User: The target is mitochondrial acetyl-coenzyme A synthetase 2-like from Scleractinia, possibly just one domain of it.

Target sequence: MDDVINVSGKRLGTAEIEDAMDNHKSVAETAVVGFPHPIKGEGIYAYAILKDDATISAEDLRKDLKALVRQKIGSFAVPEVIQVVSGLPKTRSGKIMRRILRKVAQGKPDELGDVSTLADPSVVEEIVRQHLELMQHVRAKRR

Starting minibinder: SFYEFLNGLSEEIRIAFQYLQYIFAQGDEEDIKETARYFKRSGRIDRAAEALEEISDDEIYRDQIEEFEELLRELRNQ

In silico complex, binder last:
């Protein structure tokens, strides 16, 4: 059973959001997780992987994906954050380690637990680094 | 870290600050307006401001405290 996120009283499968974003021609893979939201109960945090031959910028991809989710599902399902990254954290058997993705989305990148089963630790390092840069970017944008 | 510092003060305040950073970084206009309405009506802006006033003399995290204060002001202006 796929994860369910409760957003403003509406139950939403993470797979629905992933499927909507996977329709973008430049997207190779997506993963969606929830995080504690002070108002809506849960918020939506997404990770997207570009195809090798994609030429779209990360910023333009984020805009496209938010618009695509709004169009296909509705505004309530639009992720608050989309990280564009080079890979998802997977075990050596290829299973996505959603616990790591959730911890980052919850603002707990220092509480990842046992990561010894990761196939490629550099993927997690990138995800954590981009999350921290997102926090710093807010300050820069306020000028 | 300021994240750990806030969490020691109040998990509610940490969650609020982190969410405001998310929304102002990538949130759409509707999400920001909804957040402002709820935070105003629930008293969350005032509680966060009060907590930040208690630590306003902190020199280690002064920049981050000012960032949080600026996010709260922006939210009030919605």
């Amino acid at each position: 059973m796929d994860d369910v996120i409760n957003v403003s009283g509406k139950r939403l499968g993470t797979a629905e959001i992933e499927d909507a974003m996977d329709n973008h021609k430049s997207v190779a893979e997506t993963a969606v997780v929830g995080f504690p939201h002070p108002i809506k109960g849960e918020g939506i945090y997404a990770y997207a992987i570009l195809k090798d031959d994609a030429t779209i910028s990360a910023e333009d991809l984020r805009k496209d994906l938010k618009a695509l989710v709004r169009q296909k599902i509705g505004s309530f399902a639009v992720p608050e954050v989309i990280q564009v990254v080079s890979g998802l954290p997977k075990t050596r058997s290829g299973k996505i380690m959603r616990r790591i993705l959730r911890k980052v989305a919850q603002g707990k990148p220092d509480e990842l637990g046992d990561v010894s089963t990761l196939a490629d630790p550099s993927v997690v390092e990138e995800i954590v680094r981009q999350h921290l840069e997102l926090m710093q970017h807010v300050r820069a944008k306020r000028r | 870290s300021f994240y750990e510092f806030l969490n020691g003060l109040s998990e509610e305040i940490r969650i609020a600050f982190q969410y405001l950073q998310y929304i102002f970084a990538q949130g759409d206009e509707e999400d920001i307006k909804e957040t402002a309405r709820y935070f105003k009506r629930s008293g969350r802006i005032d509680r966060a401001a009060e907590a930040l006033e208690e630590i306003s003399d902190d020199e280690i995290y002064r920049d981050q405290i000012e960032e949080f204060e600026e996010l709260l002001r922006e939210l009030r202006n919605q």

Model: Every structure and binding verdict here comes from computation rather than experiment.

User: Is aspartate in place of the binder's Gly27 an upgrade?

Model: No, a large predicted downgrade. This loop glycine only grazes the target's Lys66, and with aspartate the binder has no reliable pose. The loop may need glycine's flexibility. The starting design remains the incumbent, the best so far.

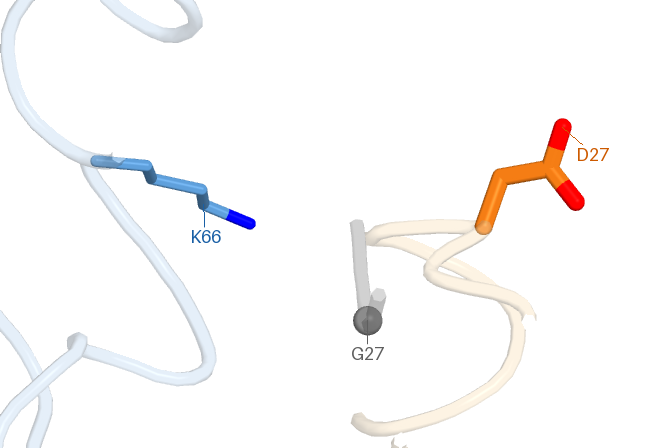
Aspartate in place of Gly27, overlaid on the earlier pose near Lys66, with the old residue gray, the new orange and the target blue. Each close-up shows one of several predicted models, with close polar atoms joined by dashes; a bond that most other predictions lack is treated as absent in the text.

User: Suppose lysine were introduced in place of Leu71. What would happen to binding?

Model: It would probably weaken greatly. Leu71, in helix 5, rests against the target's Arg142, while the mutant cannot be placed with confidence. Repulsion from this arginine-rich stretch of the target is a plausible cause.

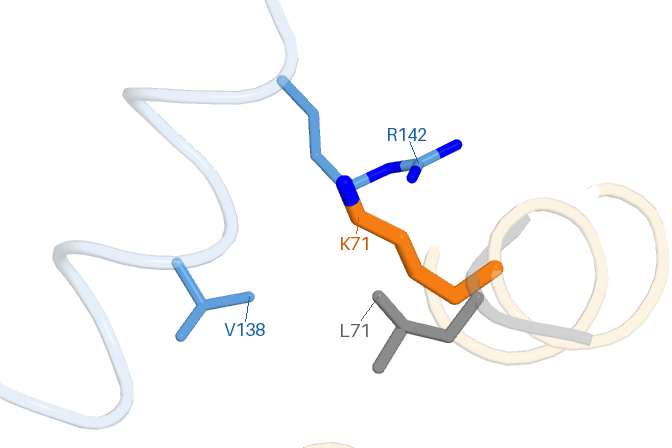
Lysine in place of Leu71, overlaid on the earlier pose near target Val138 and Arg142.

User: Do glutamine in place of Glu34 and leucine in place of Glu74 do anything to binding?

Model: Not really, the pair is predicted to be neutral. Position 34 makes no lasting contact either way. Leu74 gives up a salt bridge to the target's Arg142, which therefore seems dispensable. The incumbent stays.

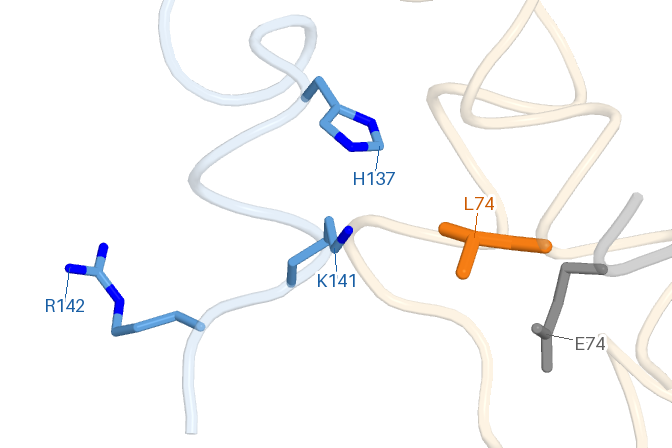
Leucine in place of Glu74, with target His137, Lys141 and Arg142.

User: Is arginine in place of Asp31 deleterious?

Model: Yes, severely so in the prediction. Asp31, in helix 3, has no steady hold on the target, yet the mutant lacks a dependable pose. Contacts don't explain this, though the charge reversal may sit badly near the target's Lys40 and Lys66.

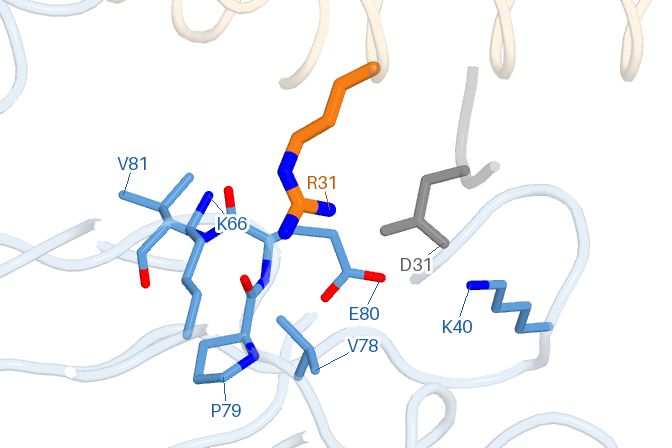
Arginine in place of Asp31, overlaid on the earlier pose near target Lys40, Lys66 and Val78 through Val81.

User: Is tyrosine in place of Arg14 an upgrade?

Model: No, a predicted downgrade. Arg14, in helix 2, just brushes the target's Gln106. Tyrosine hydrogen-bonds to the backbone of neighboring Gly107, but the pose shifts: binder Tyr3 leaves Gly107, and binder Phe2 meets target Met135. The ring may fit only by displacing the binder.

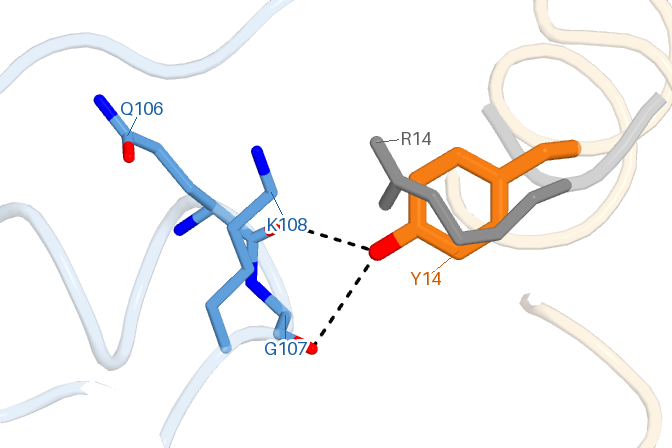
Tyrosine in place of Arg14, with target Gln106, Gly107 and Lys108.

User: Suppose tryptophan went in place of Phe39. What would happen?

Model: Binding would probably weaken. Phe39, in helix 3, lies against the target's loop residues Pro38 and Ile39. Tryptophan leaves the pose uncertain, perhaps because its larger ring fits that spot poorly.

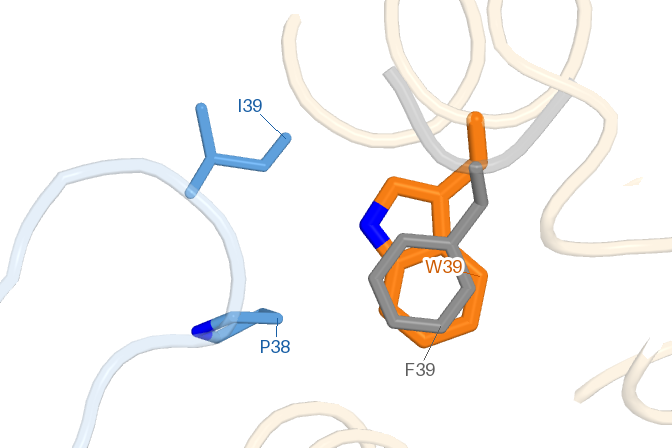
Tryptophan in place of Phe39, with target Pro38 and Ile39.

User: Do arginine in place of Lys33 and glutamate in place of Tyr38 do anything to binding?

Model: Yes, they are predicted to strengthen it, and this mutant becomes the incumbent. Position 33 has no steady contact before or after. Tyr38 leans on the target's Ile39, whereas glutamate only skims Ile39 and Lys40, whose positive charge may suit it. Binder Tyr19 also gains a hydrogen bond to target Glu80, and binder Arg44 settles against Ile39. Neither substitution can be credited alone.

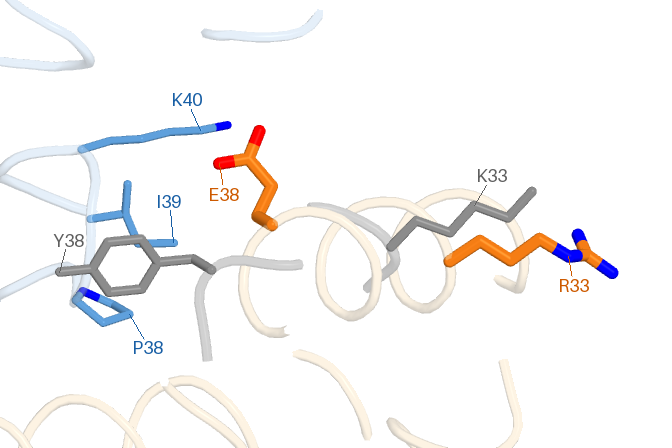
Glutamate in place of Tyr38 and arginine in place of Lys33, with target Pro38, Ile39 and Lys40.

User: Are methionines in place of Phe2 and Arg44 deleterious?

Model: No, the pair is predicted to be advantageous, and both are carried forward. Position 2 has no stable contact either way. Arg44, in helix 4, hydrogen-bonds to the target's Pro38 backbone and packs against Pro38 and Ile39, while methionine hardly reaches Pro38. Binder Tyr3 trades target Gly107 for Pro109 and a hydrogen bond to Asp110, and binder Glu67 loses target Arg139. Any benefit may be indirect.

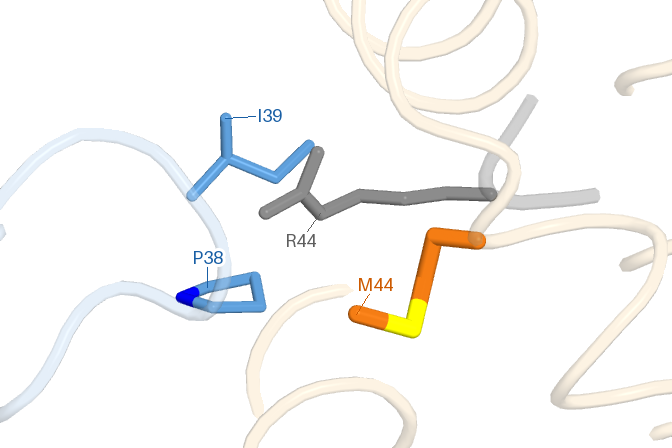
Methionine in place of Arg44, with target Pro38 and Ile39.

User: Are histidine in place of Glu38 and aspartate in place of Glu67 an upgrade?

Model: No, a predicted downgrade. In the incumbent, Glu38 now forms a salt bridge with the target's Lys40, which histidine exchanges for packing on Ile39. Asp67 gains a salt bridge to target Arg139, but binder Tyr3 and Tyr19 lose their hydrogen bonds to Asp110 and Glu80. The losses seem to outweigh the gain.

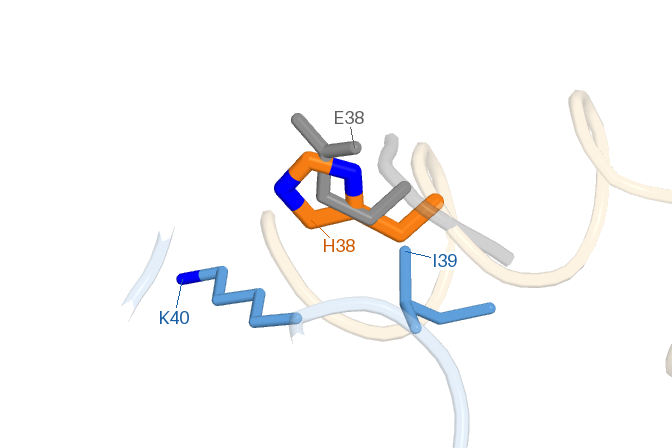
Histidine in place of Glu38, with target Ile39 and Lys40.

User: Suppose histidine were put in place of Gln21. What then?

Model: Probably little change at all, so glutamine stays. From helix 2, both side chains pack against the target's Met135 and hydrogen-bond to its backbone.

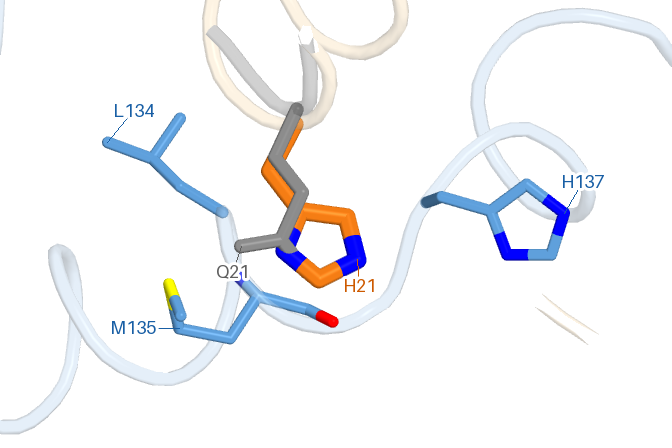
Histidine in place of Gln21, with target Leu134, Met135 and His137.

User: Do isoleucine in place of Tyr22 and leucine in place of Ala25 do anything to binding?

Model: Yes, they are predicted to weaken it sharply. Tyr22 nestles among the target's Phe35, Tyr45, Val81, His131 and Met135 and hydrogen-bonds to the Ala105 backbone. Isoleucine loses that bond, along with Tyr45 and His131. Leu25 keeps alanine's contact with target Leu134 and adds Val138 and Lys141. Losing tyrosine's reach is the likelier cause, though it isn't isolated.

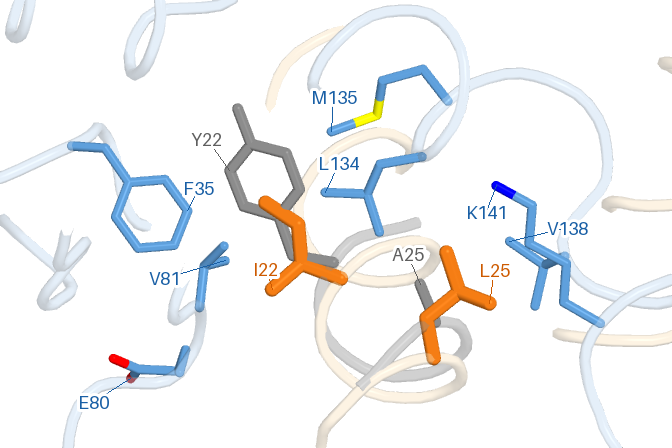
Isoleucine in place of Tyr22 and leucine in place of Ala25, with target residues including Phe35, Val81, Leu134 and Met135.

User: Are leucine in place of Met2 and tryptophan in place of Tyr22 deleterious?

Model: Yes, strongly, according to the prediction. Leu2 newly contacts the target's Met135. Trp22 keeps much of tyrosine's packing and adds Leu134, but loses Phe35 and the bond to Ala105, while binder Tyr19 loses its bond to Glu80. Both replacements for Tyr22 lack its hydroxyl, suggesting that hydrophobic bulk is not enough, although each comes with another substitution.

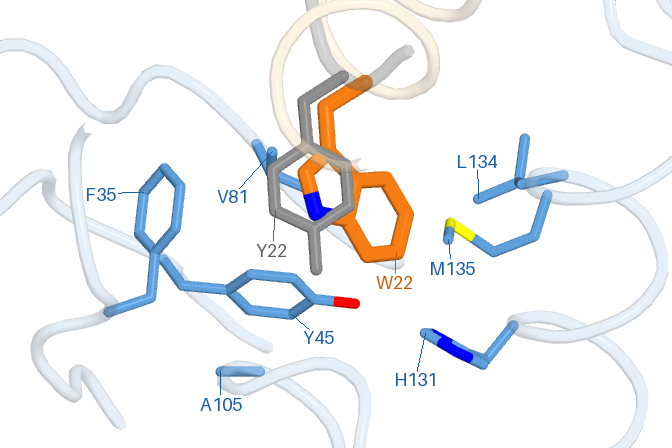
Tryptophan in place of Tyr22, with target residues including Phe35, Tyr45, Ala105 and His131.

User: Are methionine in place of Gln21 and valine in place of Phe39 an upgrade?

Model: No, a steep predicted downgrade. Met21 still packs against the target's Met135, without the backbone hydrogen bond. Val39 keeps target Ile39 but loses Pro38, and binder Tyr3 and Tyr19 lose their bonds to Asp110 and Glu80. Valine may be too small, but either substitution could be responsible.

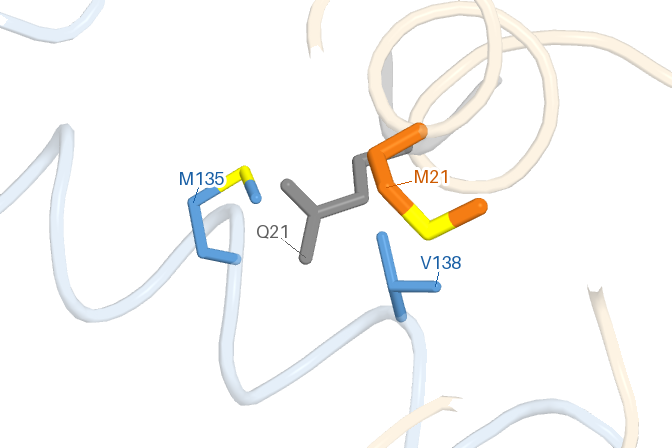
Methionine in place of Gln21, with target Met135 and Val138.

User: Suppose leucine alone were introduced in place of Gln21. What would happen to binding?

Model: It would likely improve, making this mutant the incumbent. Leucine also drops the hydrogen bond while packing against the target's Met135, so that bond appears unnecessary. A compact nonpolar side chain probably suits this greasy stretch of helix.

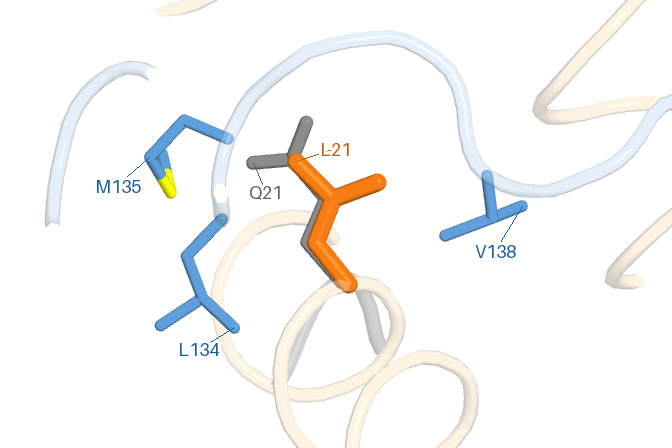
Leucine in place of Gln21, with target Leu134, Met135 and Val138.

User: Do threonine in place of Ser42 and lysine in place of Leu71 do anything to binding?

Model: Yes, they are expected to weaken it. Threonine touches the target's Ile39 just as serine does. Leu71 has no steady contact in the incumbent, but lysine brings a positive charge close to target Arg139, again suggesting repulsion. Binder Glu38 also loses its salt bridge to Lys40.

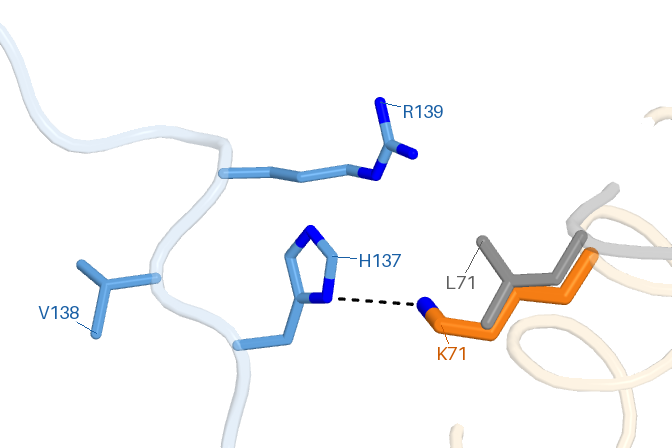
Lysine in place of Leu71, with target His137, Val138 and Arg139.

User: Are serine in place of Gly8 and alanine in place of Ser56 deleterious?

Model: Yes, the predicted harm is large. Neither position, in helix 1 and a loop respectively, holds the target before or after, so their contacts offer no explanation. The pose nevertheless shifts toward new contacts with the target's Leu132, Leu134 and Met135, and binder Tyr19 and Ile23 lose their hold on Glu80.

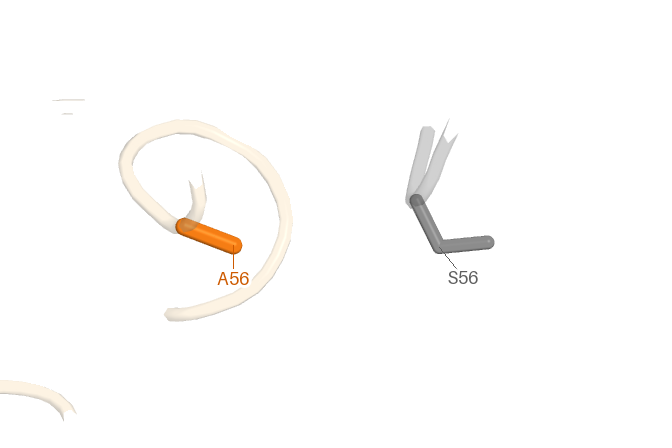
Alanine in place of Ser56, with the old binder overlaid on the new pose and no target residue close enough to draw.

User: Which design comes out best?

Model: The incumbent carrying Met2, Leu21, Arg33, Glu38 and Met44. It is predicted to bind far better than the starting design, with a confidently modelled interface.

Its sequence: SMYEFLNGLSEEIRIAFQYLLYIFAQGDEEDIRETAREFKRSGMIDRAAEALEEISDDEIYRDQIEEFEELLRELRNQ

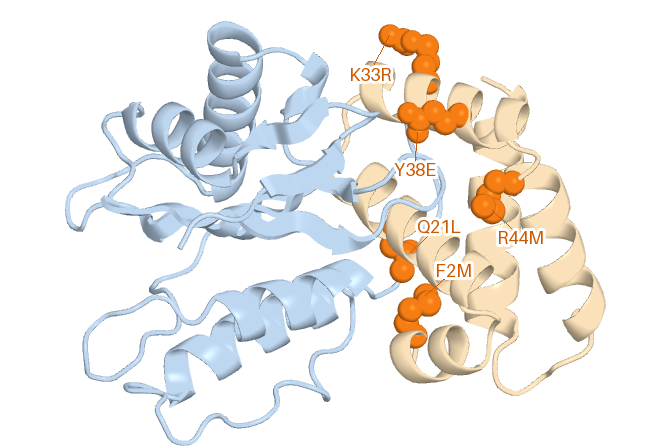
The whole final complex, with the target pale blue, the binder pale orange and the substituted side chains as orange spheres.

User: What does this target want from a binder?

Model: The predictions favor an interface centered on the binder's helix 2. Tyrosine at 22 combines ring packing with hydrogen bonds to the target's Ala105 and His131. Tyrosine at 19 covers target Phe35 and Pro38 and bonds to His37 and Glu80, and several weaker mutants lose that last bond. Leucine at 21 suits target Met135, while the binder's polar Arg14, Gln18 and Gln26 engage target backbone.

On the flanks, binder Tyr3 packs around target His131. Helix 3 meets the target's loop, with phenylalanine favored at 39 against Pro38 and Ile39, and acidic residues at 34 and 38 pairing with Lys40.

The predictions disfavor replacing the binder's Tyr22, resizing Phe39, or putting tyrosine at 14, aspartate at 27 or positive charge at 31 or 71. An added contact is no guarantee of better predicted binding, especially when the pose shifts, and even positions away from the target can matter.